User: The target is a bacterial glutaredoxin-like protein: MKERNIVLFALSTCPACKKTRDLLDKNKIEYVLVELDLVDRDSRDKLLGEVRRFNPRETFPTLVVNKGEKVIVGYDYEASMSVFGATTDTGK

The starting nanobody is: QVQLQESGGGLVQAGGSLRLSCTTSGRTDSIFLLSWFRQAPGEEREFVGAIIQSSGVAYYADSVKGRFTISRDNAKNTFYLQMNSLKTEDTAVYYCAASDDVVFYDDDEYDYWGQGTQVTVSS

This is the structural model for those sequences.
């Protein structure tokens, strides 16, 4: 089985980030949650550099699939479900 | 320029615990991320988790979240994988890896790897 590389760049207090996490969790999508506000400043600067590679506006959430094959900025139900086509409850 | 060595693997009963160690040496001051991967026979290598060396903040694959903990002891140049509530599906060779960049799942992006240590979980 080909493993999907999904990284969710987020802030812990961000409502759109929570909605995105809830959607991924409900659909049992494996991802790495990276909350930039929970690390030290130097680490945050490096992580922001990575976010900028995919989302030059550096806004959250930024969901990166397979090293940027798909990038979803903000909470986006339809875009997220289109990426996860092997999952079940589409359209809910 | 960075060398990694795993230790602590072995045979353990399902439900048991095991702690793996990874000792780093060489030019370790540039390392950003220290990670654990595992590979069962006939399967692709899979991400287990990672820790940011400077902050100690750790990240986990969903399959191990809540059961595995990554920690570090920078004074000893060592980081650890504490594995609790082990299942037979955790049986694999476990590898530590290091990167100076933001990588997680992407095992082909890690420049430094250990030789692996076998973990076998019996039913």

Where do they meet?

Model: The site spans target strand residues V7, F9, V32 and V34, a helical stretch from S43 to F54, and loop residues including N5 and K67. The nanobody's CDR3 reaches across strands and helix, CDR1 and CDR2 sit around target S43, and the framework touches target E30 and V32. Numbering is sequential along each chain, without an antibody scheme. All structures and binding effects here are computed, and would need confirming by experiment.

User: What does the CDR3 mutation Y105->I do?

Model: It is predicted to be tolerated, with little change. Tyrosine lies against target N5, I6, Y31 and V32, hydrogen-bonding to the backbone of the latter two. Isoleucine touches N5, V7 and V32 without those bonds, suggesting they are dispensable. The starting design remains the incumbent, the best so far, on which each step builds.

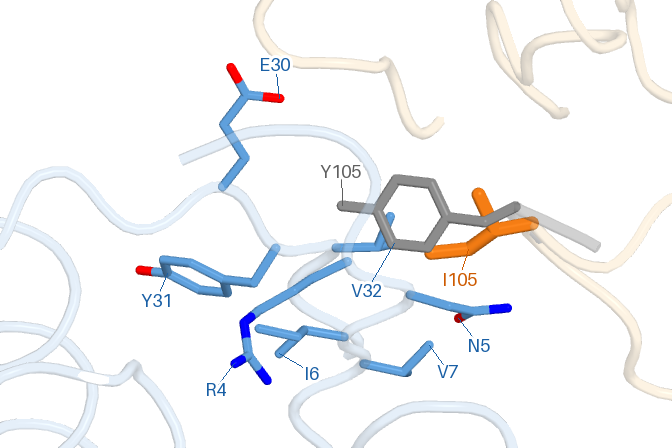
Y105->I near target N5, V7, Y31 and V32, with the old side chain gray, the new one orange and target residues blue. Dashes in these pictures mark polar contacts in a single prediction; a bond that most other predictions lack is treated as absent in the text.

User: And Y105->L?

Model: Predicted binding is about the same. Leucine rests on target N5, I6, V7 and V32, so aliphatic packing again seems able to replace the tyrosine's contacts. The incumbent stays.

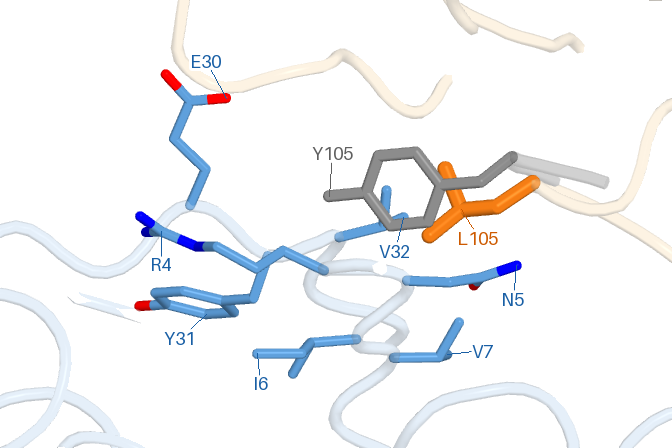
Y105->L beside target N5, I6, V7 and V32.

User: What about D106->H, next along CDR3?

Model: This is computed to be unfavorable. Aspartate lies against target K67, but the histidine variant cannot be placed reliably, so contacts cannot explain the loss.

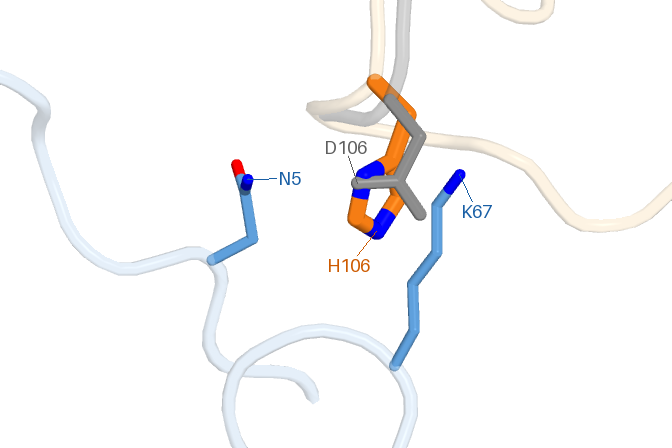
D106->H with target N5 and K67.

User: And D106->Q?

Model: Predicted binding is weaker. This pose is also uncertain, leaving the fate of the contact with target K67 unknown. The binder keeps D106.

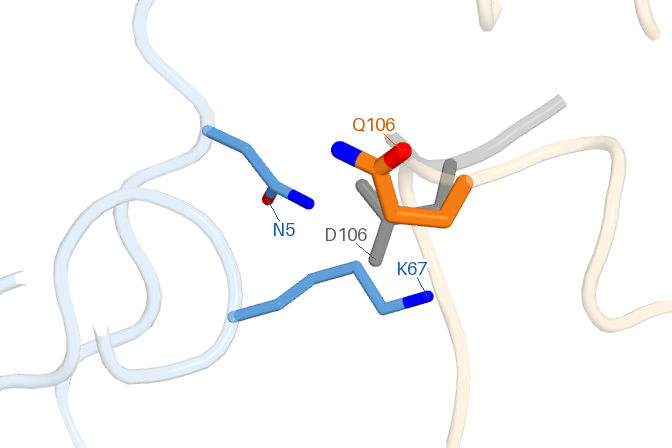
D106->Q with target N5 and K67.

User: How do Y105->V and D106->Y fare together?

Model: The pair is predicted to be advantageous and becomes the incumbent. Valine nestles against target N5, V7 and V32, while tyrosine preserves the contact with K67. Binder E109 gains a salt bridge to target R53, binder D62 bonds to the backbone of target Y31, and binder D101 no longer sits near the like-charged target E50. Better electrostatics may contribute, but neither mutation can take the credit alone.

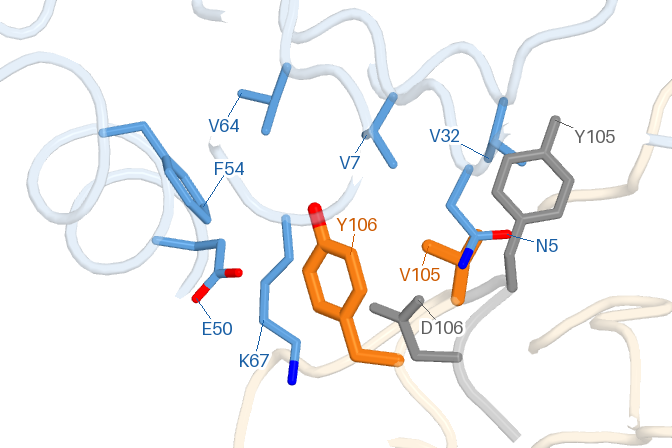
Y105->V and D106->Y among target N5, V7, V32, F54 and K67.

User: From there, what about V105->F with Y106->D?

Model: That variant is expected to be a much weaker binder. Phenylalanine keeps valine's partners and adds target I6, and aspartate still touches K67. However, the salt bridge to target R53 and the bond to the Y31 backbone disappear, which may account for part of the drop. Neither mutation is kept.

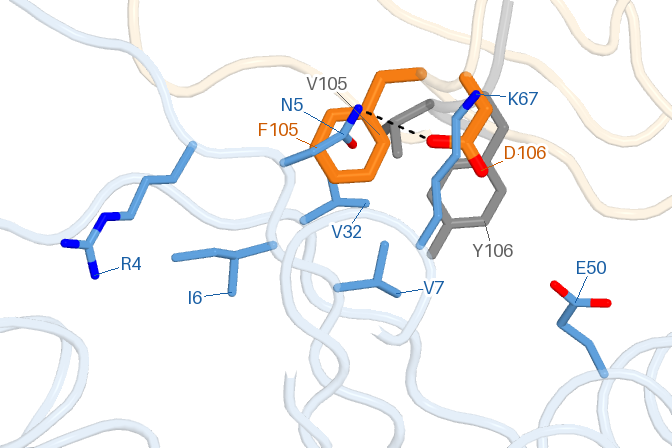
V105->F and Y106->D near target N5, I6, V7, V32 and K67.

User: What happens with S55->A in CDR2 and F104->W in CDR3?

Model: Together they are predicted to be severely damaging. Serine only grazes target V39 and D40, while phenylalanine sits against V34 and L47. Tryptophan might be too bulky there, but with paired mutations and no dependable pose, that is a guess.

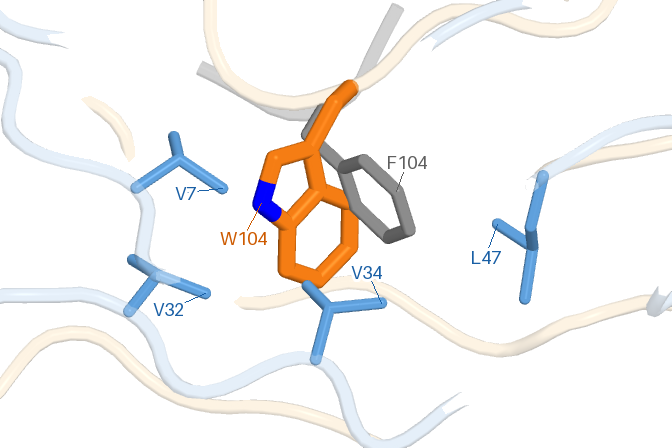
F104->W laid onto the earlier design's pose, near target V7, V32, V34 and L47.

User: How does Y106->M do?

Model: Predicted binding is far weaker. Methionine retains target K67 and also touches F54, so lost packing is no obvious explanation. Binder D101 is again close to target E50, and repulsion between these acids could contribute.

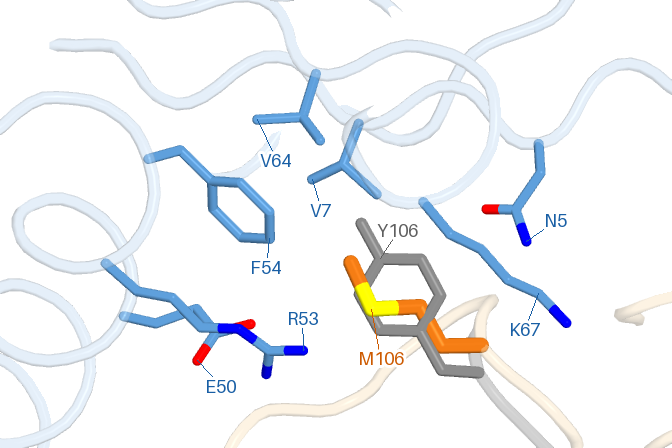
Y106->M beside target E50, F54 and K67.

User: And Y106->M combined with F32->W in CDR1?

Model: The combination is computed to be unfavorable, so the incumbent stands. Tryptophan keeps phenylalanine's contacts with target S43 and K46 and adds L47. Methionine lies on target N5, V7 and V32 instead of K67, and binder F104 shifts to target F9 and F54. The loss is smaller than with methionine alone, so tryptophan may partly compensate in this setting.

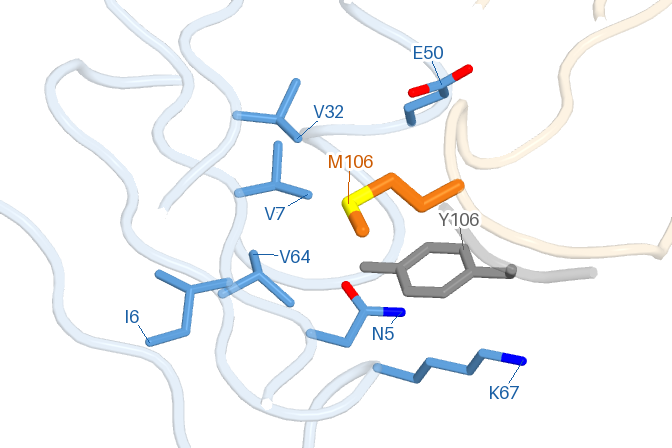
Y106->M with target N5, V7, V32 and K67.

User: What does F104->L do?

Model: Predicted binding is stronger, and leucine joins V105 and Y106 in the incumbent. Where phenylalanine touches target V34 and L47, leucine touches F9 and V34. The smaller, branched side chain probably fits these hydrophobic strand residues better.

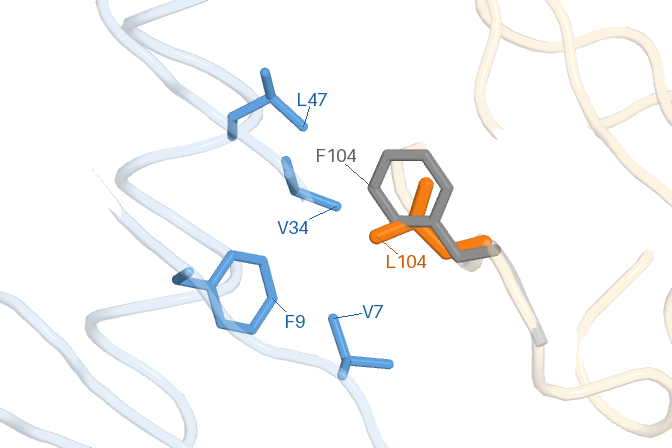
F104->L among target V7, F9, V34 and L47.

User: What about D100->M with V105->Q, both in CDR3?

Model: This step is computed to be strongly unfavorable. Methionine makes a backbone hydrogen bond to target K46, which aspartate only brushes in the incumbent. Glutamine bonds to target N5 and the I6 backbone but gives up V32, and binder L104 loses target F9. Trading hydrophobic contact for polar bonds may be costly here, though the mutations' effects cannot be separated.

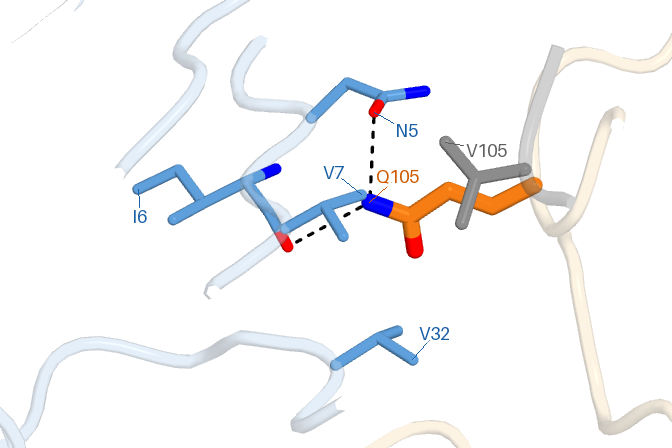
V105->Q beside target N5, I6, V7 and V32.

User: And Y106->V?

Model: It is predicted to be highly damaging. In the current incumbent, tyrosine reaches target N5, F54 and K67. Valine may be too short to span them, although there is no trustworthy pose to show it.

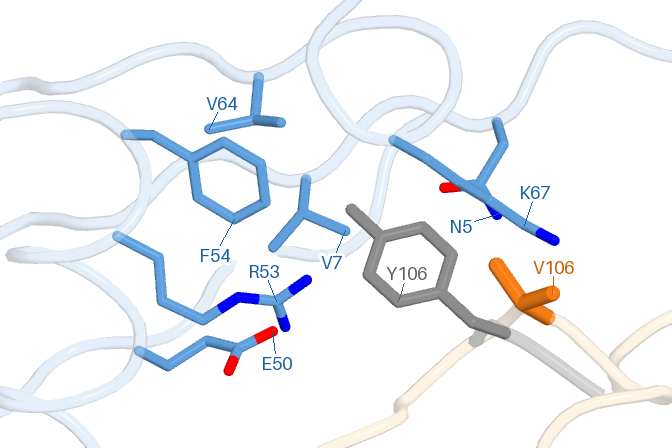
Y106->V near target N5, F54 and K67.

User: How about Y106->N?

Model: A much weaker binder is expected. Asparagine touches target K67 but loses N5 and F54, and binder E109 loses its salt bridge to K67. The tyrosine ring may both supply packing and help position that lysine.

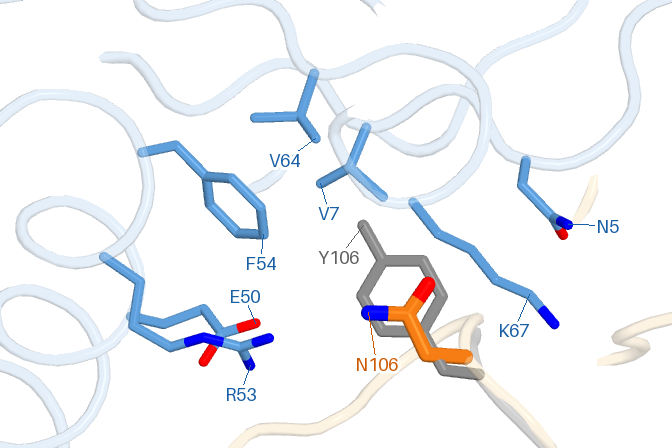
Y106->N with target N5, F54 and K67.

User: What comes of S54->N in CDR2 plus Y106->W?

Model: Predicted binding is weaker. Serine's hydrogen bond to target S43 goes, and asparagine finds no lasting partner. Tryptophan keeps tyrosine's contacts, adds target V7, V64 and N66, and hydrogen-bonds to E50. This step alone cannot tell us which mutation is responsible.

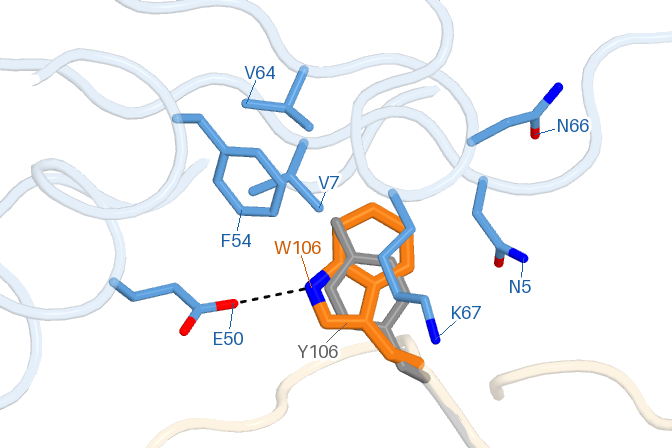
Y106->W among target N5, V7, E50, F54, V64, N66 and K67.

User: And F32->N with Y106->F?

Model: These are computed to be very unfavorable, and the variant's placement is uncertain. One mutation removes the ring lying on target S43 and K46, and the other removes the hydroxyl of binder Y106. Either or both could matter.

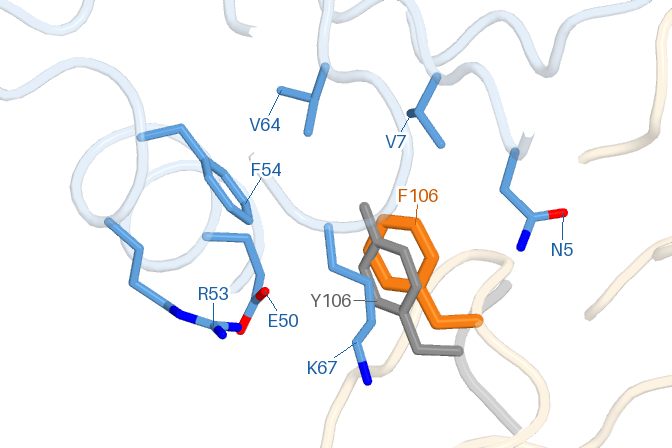
Y106->F near target N5, F54 and K67.

User: What does Y106->W do by itself?

Model: It is predicted to be damaging. Tryptophan touches target N5, V7, V64, N66 and K67 and bonds to E50, though it loses F54. Broader contact is thus no guarantee of improvement, and the contacts leave the decline largely unexplained. Tyrosine stays.

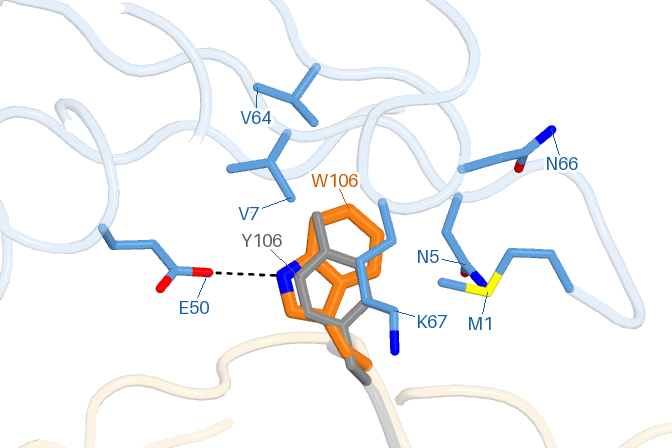
Y106->W beside target N5, V7, E50, V64, N66 and K67.

User: And V105->S?

Model: Predicted binding is much weaker. Serine hydrogen-bonds to target N5 but gives up valine's packing against N5, V7 and V32. This single mutation supports what the glutamine variant hints at: the patch seems to need nonpolar contact more than hydrogen bonds.

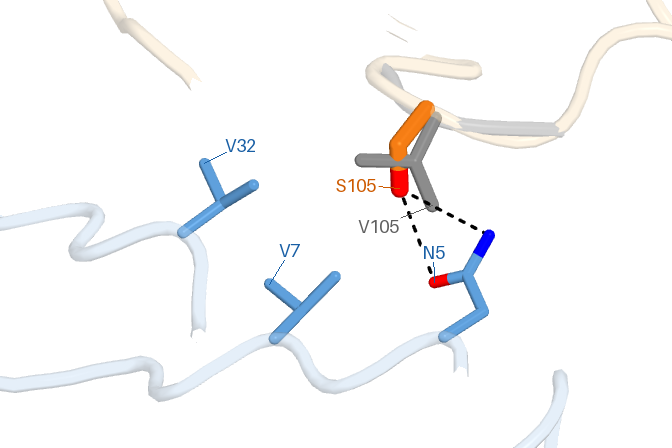
V105->S with target N5, V7 and V32.

User: What about V103->P in CDR3?

Model: This is computed to be favorable and is carried into the incumbent. Neither valine nor proline makes sustained contact with the target. Nearby, binder D100 gains a backbone hydrogen bond to target K46, while binder V102 and Y106 lose target L47 and F54, respectively. Proline restricts the backbone and may hold the loop in a suitable shape, though the contacts do not establish that.

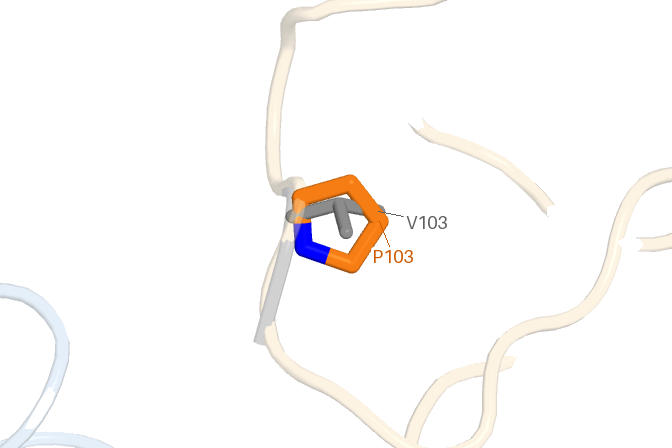
V103->P, with no target residue close enough to be drawn.

User: How do S54->T and V102->H fare?

Model: The variant is expected to be a weaker binder and is set aside. Threonine preserves the hydrogen bond to target S43. In CDR3, histidine keeps valine's contacts with target K46 and E50, adds G49, and bonds to E50 and the K46 backbone, while binder Y106 loses target N5. Burying a polar ring may cost more than those bonds return, but threonine could also be responsible.

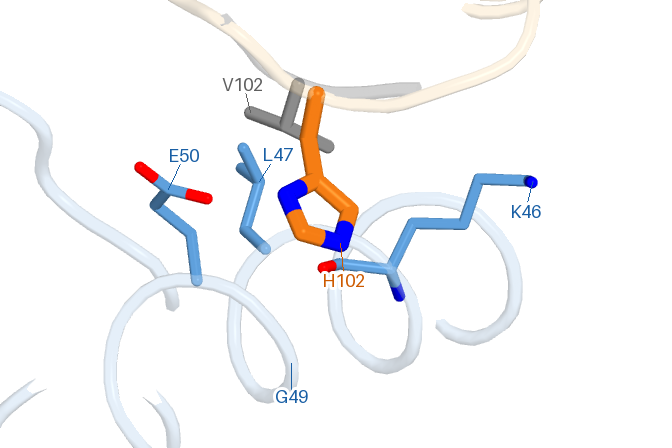
V102->H against target K46, L47, G49 and E50.

User: Which design comes out best overall?

Model: The one carrying V103->P, F104->L, Y105->V and D106->Y: QVQLQESGGGLVQAGGSLRLSCTTSGRTDSIFLLSWFRQAPGEEREFVGAIIQSSGVAYYADSVKGRFTISRDNAKNTFYLQMNSLKTEDTAVYYCAASDDVPLVYDDEYDYWGQGTQVTVSS

Its predicted binding is far stronger than the starting design's, and its interface is modelled with confidence.

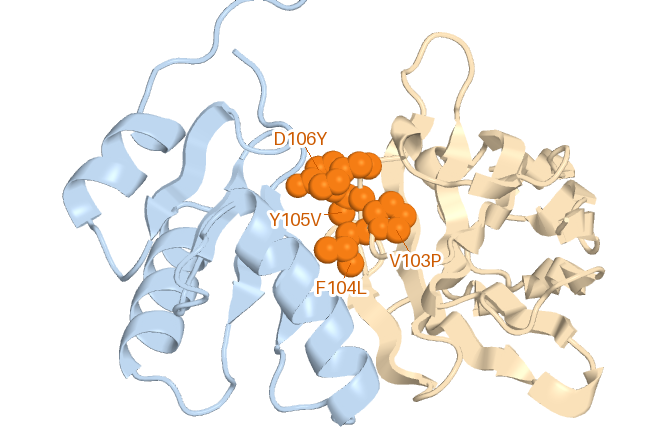
The whole final complex, with the target pale blue, the binder pale orange and side chains that differ from the start as orange spheres.

User: So what does this target want from a binder?

Model: The predictions favor compact hydrophobic CDR3 side chains against the target's strands: leucine at binder position 104 on target F9 and V34, and valine at 105 on target N5, V7 and V32. Proline is preferred at 103, perhaps for loop shape. At 106 they favor tyrosine, against target N5 and K67.

Around this core, the best model has binder F32 and S54 at target S43, binder V102 on target K46 and E50, and framework F47 and D62 at target V32 and Y31. Binder D108 and E109 form salt bridges with target K67, and E109 also with R53. These supporting positions are not tested individually.

The predictions argue against small or flexible polar residues at binder position 105, and against replacing Y106 with methionine, valine, asparagine or tryptophan. Tryptophan at 104, histidine at 102 and asparagine at 32 are suspect, though seen only in paired mutations. Overall, they favor a close nonpolar fit over added bulk or extra hydrogen bonds.